# A Nanobody at the Loops and Strands of a Sorting Domain

Let us begin with a glutamate. It sat in a loop of our target, the secretion system C-terminal sorting domain-containing protein from candidate division Zixibacteria bacterium CG_4_9_14_3_um_filter_46_8, and two arginines of the starting nanobody reached for it at once. All the structures and binding effects here came from a structure prediction model, with nothing measured at the bench.

The target: MKVANTSRPATEVIAERNGIIPSQFGLADAHPNPFNAQTNITFGMPTAGNVNLDIFNLMGQKVATLVNGNMEAGQHTVTWDAANFSSGIYFYKLTAGENTVTKRMALLK

The starting nanobody: QVQLVESGGGLVQAGGSLRLSCAASGRTFSIVAMGWFRQAPGKEREFVAAIEWFDGSTYYADSVKGRFTISRDNAKNTVYLQMNSLKPEDTAVYYCAASRTLIDPRDESEYDYWGQGTQVTVSS

The predicted pose of the binder on its target:
């Protein structure tokens, strides 16, 4: 799976990478947060590898997958277009190998 | 595995300052957060401060906000705890901890690796 991922037909992911390779795997706070319709999620890959970035609702149900596949080393930013999702608290979870980071964000329409 | 070594503890008078250091070695690329916990005699271990490795976000217990500052040096794989305006109730063994996962940095059960601790004693 390439960087651009499909979670639903209408929620196309725009992945980007810069030239700085982070020393650590990590997941930044989404911003904006709270957000109205769209937010950006940035994560770091110190080495290339398979990664998942999934969105969950408060009931623990996966409602979107923003990234699923092999990603190059670097810093990556993807956008979640949540226009068709209900206001509420969502969790975004980044998983790569033995590392997992989960953070939460608020959609306020 | 990751090994953590604390240093900088000691005896200090109330109102004084100390800086604790925690050097990480081993598989340090797998660490996503590091923190400090402390345990006074006869009490449960409690959260003091934590820092996320990727973006440097910091977290503090209410009892230390404004007095303690956590920071990191990525090149040395080291975190610091600058403790100012120390009080006798800050007397404890301070433990450095590191985790491969992060949901709640205040929750000690999330931390996979622990140092042996360094004693801080604040006299009145």
């Amino acid at each position: 799976m390439k960087v651009a991922n499909t979670s639903r037909p209408a929620t196309e992911v725009i992945a980007e990478r810069n030239g700085i390779i982070p020393s650590q795997f990590g997941l930044a706070d989404a911003h904006p947060n709270p957000f109205n319709a769209q937010t950006n999620i940035t994560f770091g890959m110190p080495t290339a590898g398979n990664v998942n970035l999934d969105i969950f609702n408060l009931m623990g149900q996966k409602v979107a997958t923003l990234v699923n596949g092999n990603m190059e080393a670097g810093q990556h930013t993807v956008t979640w277009d949540a226009a068709n999702f209900s206001s509420g608290i969502y969790f975004y979870k980044l998983t790569a190998g033995e590392n997992t980071v989960t953070k939460r964000m608020a959609l306020l329409k | 595995q990751v090994q953590l070594v604390e240093s900088g503890g000691g005896l200090v008078q109330a109102g004084g300052s100390l800086r604790l250091s925690c050097a990480a070695s081993g598989r340090t690329f797998s660490i996503v957060a590091m923190g400090w916990f402390r345990q006074a005699p006869g009490k449960e271990r409690e959260f003091v401060a934590a820092i996320e490795w990727f973006d440097g976000s910091t977290y503090y217990a209410d009892s230390v906000k404004g007095r303690f500052t956590i920071s990191r040096d990525n090149a040395k794989n080291t975190v610091y705890l600058q403790m100012n305006s120390l009080k006798p109730e800050d007397t404890a063994v301070y433990y450095c901890a590191a985790s491969r996962t992060l949901i709640d940095p205040r929750d000690e059960s999330e931390y996979d690796y622990w140092g042996q601790g360094t004693q801080v004693t604040v006299s009145s």

Numbering runs sequentially along each chain, without an antibody scheme. Every substitution was in the binder, and each mutant was built on and compared with the best design so far, the incumbent.

## CDR1 and the target's loops

We start with R27N. The binder's Arg27, in its first binding loop, CDR1, formed a salt bridge with that target glutamate, Glu98. Per the prediction, R27N appeared to compromise binding, and the starting design stayed. The mutant could not be placed reliably, but a short, neutral asparagine presumably could not replace the charge pair.

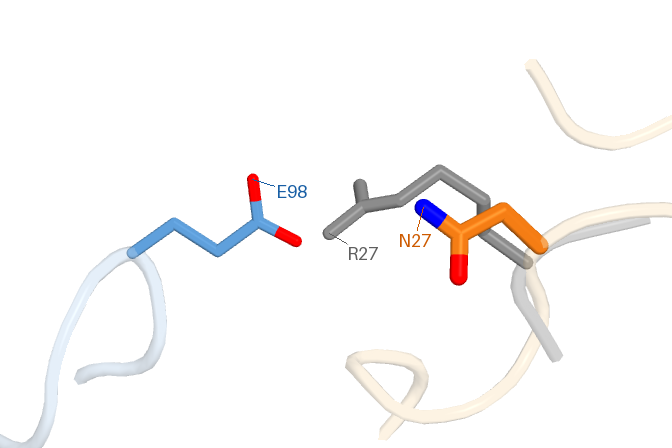
R27N is overlaid on the earlier pose beside target Glu98, with the old side chain gray, the new one orange and the target blue. Dashes in these pictures mark polar contacts in a single prediction; a bond that most other predictions lack is treated as absent in the text.

Next came V32D/L102N. The binder's Val32 rested against target Phe25 and Val101. Its Leu102, in CDR3, also touched Val101 and paired backbone to backbone with target Thr100 and Thr102. This mutant was expected to bind less tightly than the incumbent and was dropped. No trustworthy pose emerged. Polar groups probably suited this greasy patch poorly, though neither substitution could be singled out.

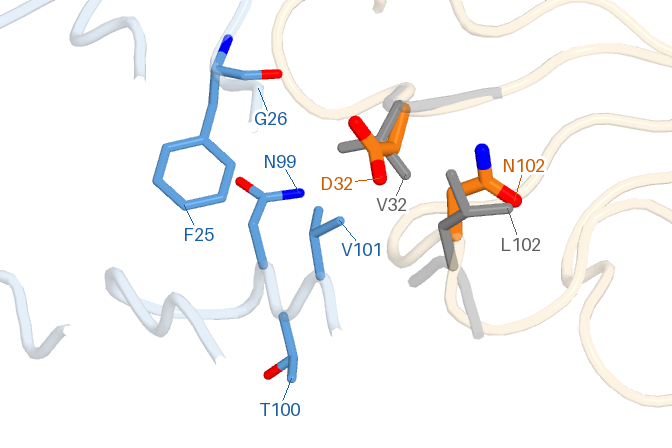
V32D/L102N is overlaid on the earlier pose near target Phe25, Thr100 and Val101.

I31V trimmed a CDR1 isoleucine that only grazed target Gln24. For the modelled complex, this was an affinity-neutral change, and the incumbent remained. Valine grazed the same glutamine, suggesting that the missing methyl group had done little.

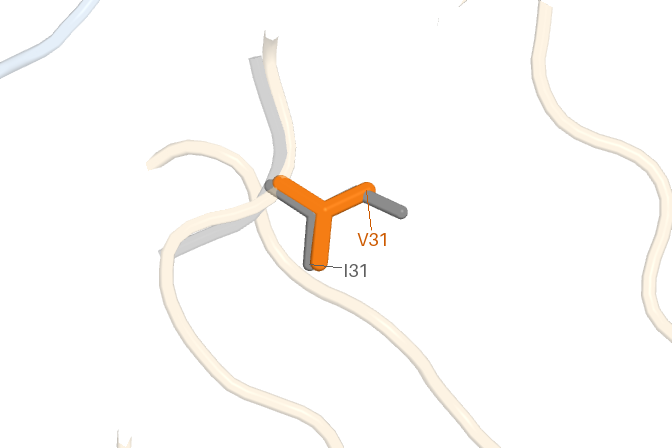
I31V is shown with no target residue near enough to draw.

F29R/S30I changed two CDR1 neighbors. Phe29 brushed target Ser23, Gln24 and Phe25, while Ser30 made a backbone hydrogen bond to target Asn99. By the computation, the pair appeared to boost binding, and it became the incumbent. Ile30 kept that bond, and Arg29 extended its light touch to target Pro46 and Thr47. Such faint changes did not explain the gain or reveal which substitution supplied it.

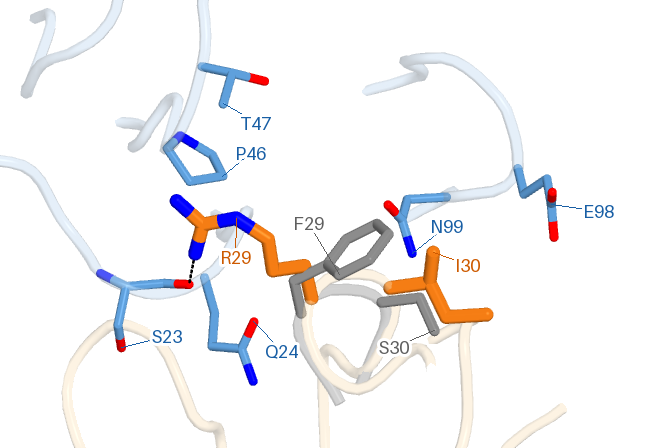
F29R/S30I is shown with target Ser23, Gln24, Pro46, Thr47 and Asn99.

## CDR2 and the strand beside CDR3

W53M replaced a CDR2 tryptophan lying against target Gln24. The mutant was predicted to bind far more tightly, and it took over as incumbent. Methionine still lay against Gln24, and the binder's framework residue Asn74 gained a hydrogen bond to target Ser23. Perhaps the slimmer, more flexible side chain let the nanobody settle closer to this loop.

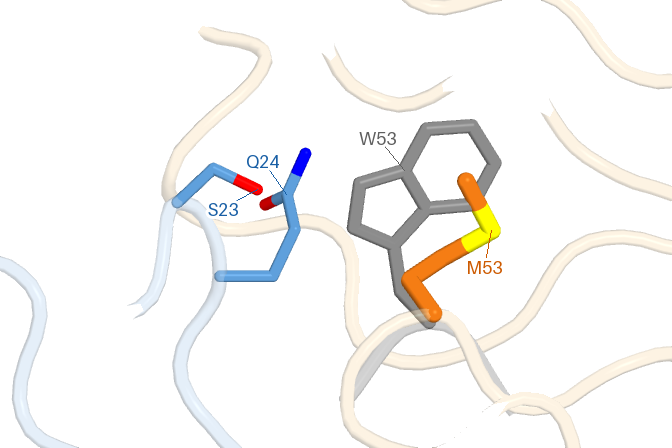
W53M is shown beside target Ser23 and Gln24.

L102I moved the branch point of the leucine that leaned on target Val101 and paired with its strand. In the computed complex the change was affinity-neutral, so leucine stayed. Isoleucine preserved both packing and pairing, which probably explained the tolerance, although the binder's Thr28 lost its backbone hydrogen bond to target Gln24.

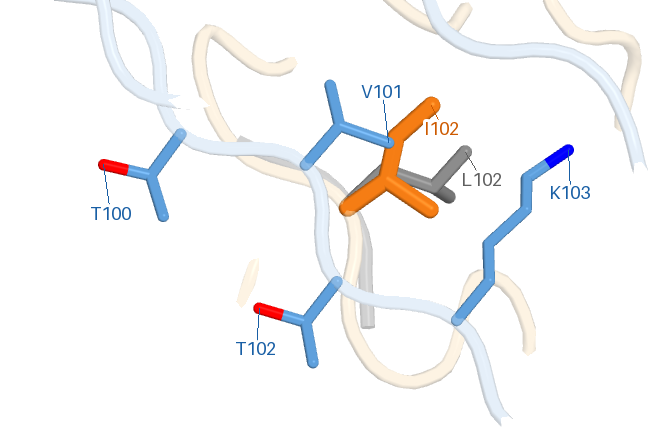
L102I is shown along target Thr100, Val101, Thr102 and Lys103.

Now consider F54I/L102T. The binder's Phe54, in CDR2, nestled among target Pro22, Gly26, Leu27, Phe43, Gly44 and Gln75, while its Leu102 lay along the strand at target Val101. Per the prediction, the pair appeared to compromise binding severely, and it was discarded. There was no dependable pose to inspect. Losing the ring, putting a hydroxyl by Val101, or both could have been responsible.

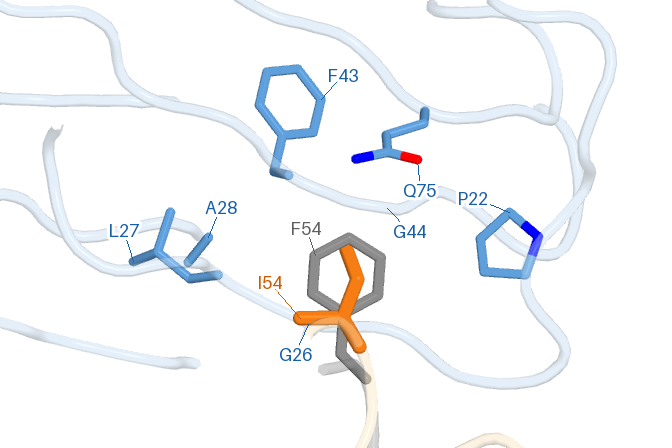
F54I is shown among target Pro22, Gly26, Leu27, Phe43, Gly44 and Gln75.

## Around the target's Glu98

R100T shortened a CDR3 arginine that hydrogen-bonded to the backbone of target Glu98 and made a backbone hydrogen bond to target Asn99. The mutant was expected to bind far less tightly than the incumbent, so arginine remained. Threonine merely skimmed target Thr100. Elsewhere, the binder's Thr28, Val32 and Asn74 lost their respective contacts with target Gln24, Phe25 and Ser23. The arginine therefore seemed to help seat the whole nanobody.

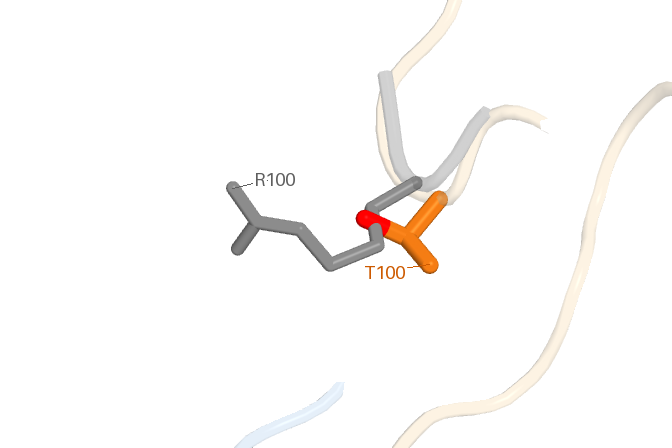
R100T is shown with the old binder overlaid on the new pose and no target residue near enough to draw.

R27E/I31E put two acids into CDR1, where Arg27 had bridged to target Glu98 and Ile31 had brushed target Gln24 and Phe25. For the modelled complex, this was a strongly affinity-reducing change, and it was not kept. The binder's Glu27 found no stable partner, and its Glu31 only grazed Gln24. Turning attraction to Glu98 into repulsion would fit the earlier R27N result, although I31E might have contributed too.

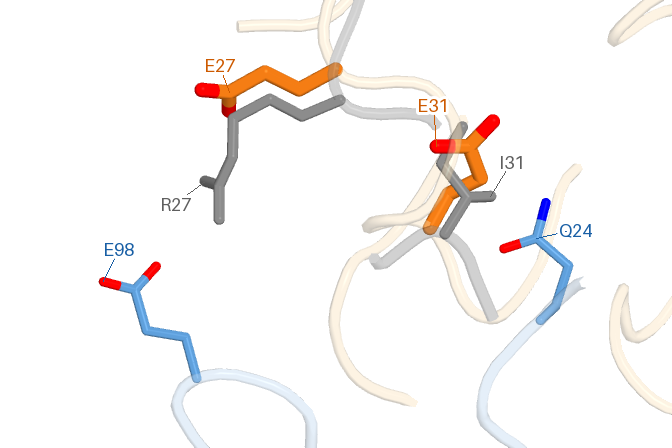
R27E/I31E is shown with target Gln24 and Glu98.

## The Val101 strand and the glycine-lined patch

L102V removed a carbon from the side chain resting on target Val101. By the computation, it appeared to weaken binding, and the incumbent held. The backbone pairing survived and the binder's Thr101 gained packing against target Thr100, but the Val101 contact disappeared. So did the binder's Thr28 bond to target Gln24, yet L102I had lost that without evident cost. Valine was probably just too short.

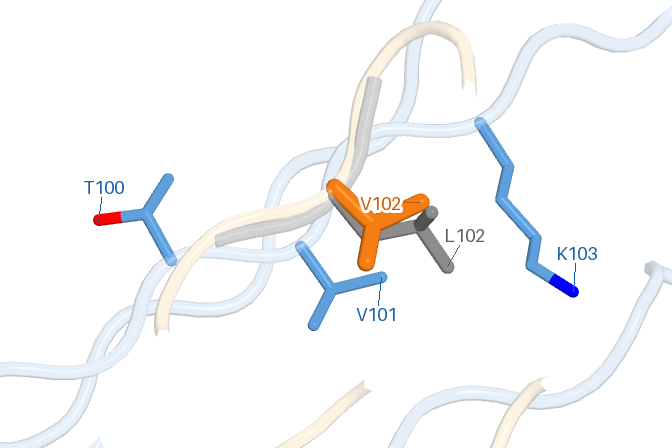
L102V is shown beside target Thr100, Val101 and Lys103.

Then came F54I alone, replacing the ring that lay against target Gly26, Gly44 and their neighbors. The mutant was predicted to bind far less tightly than the incumbent and was set aside. It had no reliable pose, so this substitution sufficed to unsettle the model without L102T. Glycines leave backbone exposed for a flat ring to cover, and a branched isoleucine likely could not match that shape.

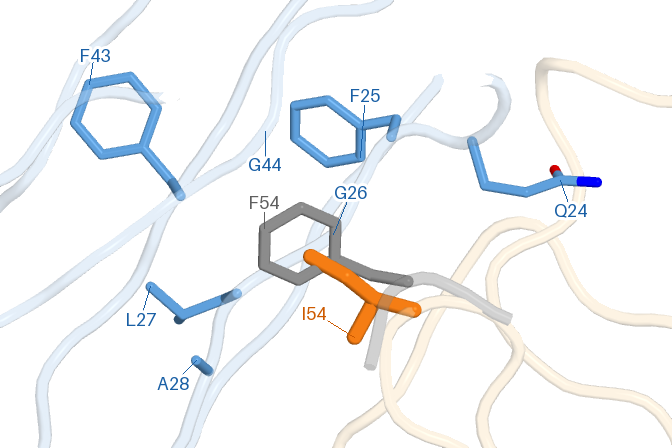
F54I is shown near target Gly26, Leu27, Ala28, Phe43 and Gly44.

I31Y/L102I altered both Ile31, lightly touching target Gln24 and Phe25, and Leu102, against target Val101. In the computed complex this was an affinity-reducing change, and it went no further. The binder's Ile102 retained the strand contacts, while its Tyr31 only skimmed Gln24. Because L102I alone had been neutral in this incumbent, suspicion fell on the bulky tyrosine, though the contacts offered no clear mechanism.

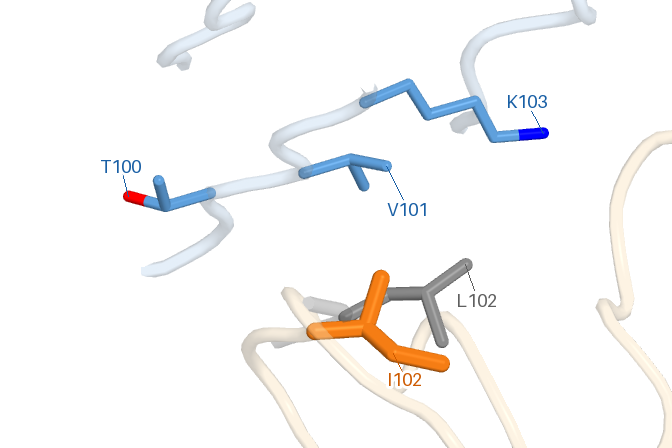
L102I is shown with target Thr100, Val101 and Lys103.

I103F enlarged a CDR3 isoleucine that scarcely reached target Thr102. Per the prediction, it appeared to boost binding, and the mutant became the incumbent. Phenylalanine pressed against target Phe91 and Thr102, and the binder's Thr101 gained packing on target Thr100. The ring apparently spanned a gap and found an aromatic partner across it.

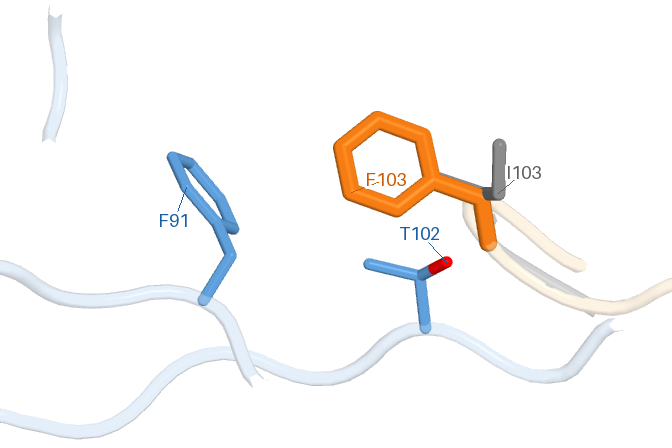
I103F is shown with target Phe91 and Thr102.

L102I/D112N changed the leucine on target Val101 together with a CDR3 aspartate that had no lasting target contact. The mutant was expected to bind about as well as the incumbent, which stayed. The binder's Ile102 maintained the strand contacts and its Asn112 remained unengaged, so that charge seemed to matter little.

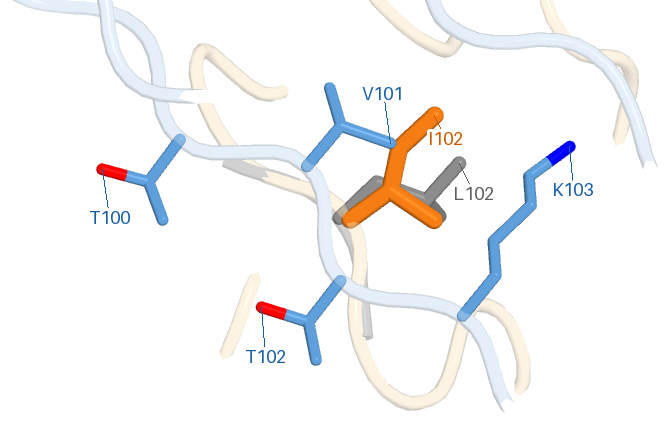
L102I is shown against the target stretch from Thr100 to Lys103.

L102I then returned alone, again replacing the leucine on target Val101, now with the binder's Phe103 next door. For the modelled complex it was affinity-neutral, and leucine was retained. Packing and backbone bonds persisted, suggesting that either isomer had enough reach.

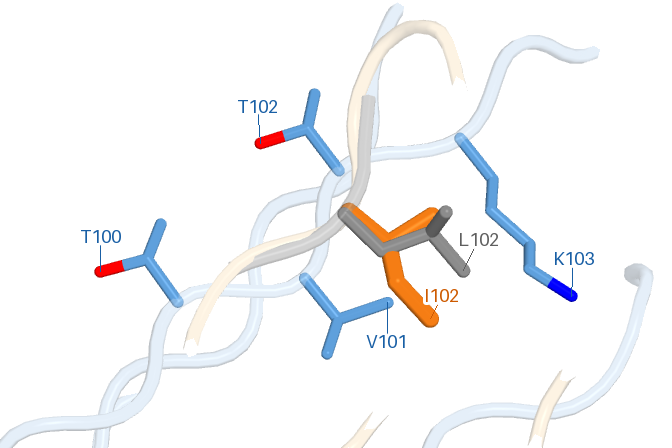
L102I is shown next to target Thr100, Val101, Thr102 and Lys103.

## The rim near the target's Thr47

R29Y put a ring back into CDR1, where Arg29 now brushed target Gln24 and Thr47. By the computation, it appeared to compromise binding greatly, and arginine stayed. The mutant could not be positioned with confidence, and the arginine's slight contacts did not explain so large an effect. Together with F29R/S30I, the result hinted that this position suited a flexible, charged side chain better than an aromatic one.

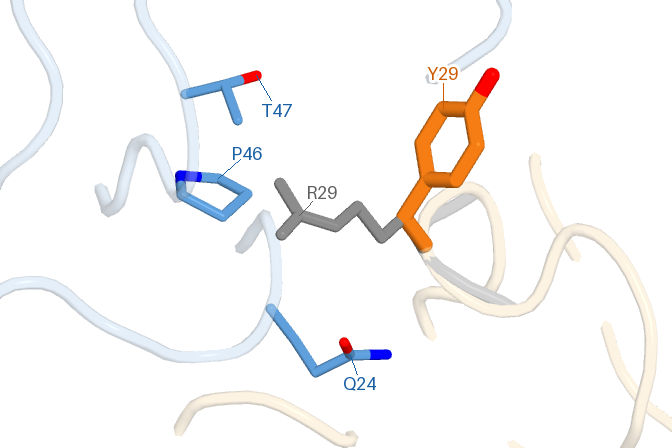
R29Y is overlaid on the earlier pose near target Gln24, Pro46 and Thr47.

## The whole interface

The best design carried F29R/S30I/W53M/I103F. It was predicted to bind far better than the starting nanobody, and its interface was modelled with confidence.

Its sequence: QVQLVESGGGLVQAGGSLRLSCAASGRTRIIVAMGWFRQAPGKEREFVAAIEMFDGSTYYADSVKGRFTISRDNAKNTVYLQMNSLKPEDTAVYYCAASRTLFDPRDESEYDYWGQGTQVTVSS

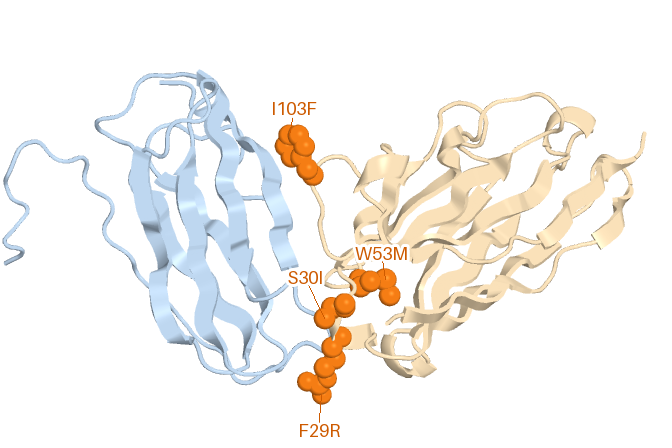
The final complex is shown with the target pale blue, the binder pale orange and the F29R/S30I/W53M/I103F side chains as orange spheres.

So what did this target want? The predictions favored two aromatic anchors on the binder: Phe54 on the glycine-lined patch, and Phe103 against target Phe91. They favored backbone pairing with target Thr100 and Thr102, with leucine or isoleucine at binder position 102 joining Val32 to cover target Val101. They also favored the binder's Arg27 and Arg100, both finally salt-bridged to target Glu98, and methionine over tropoactually-sized tryptophan at binder position 53. The binder's Arg29 and Ile30 were favored as a pair, while its Glu52 salt bridge to target Lys103 was never tested.

The predictions argued against giving up either arginine at Glu98, exchanging the binder's Phe54 for isoleucine, shortening its Leu102, or placing tyrosine at its positions 29 or, probably, 31. With less certainty, since those substitutions came in pairs, they also discouraged polar side chains over the target's Val101.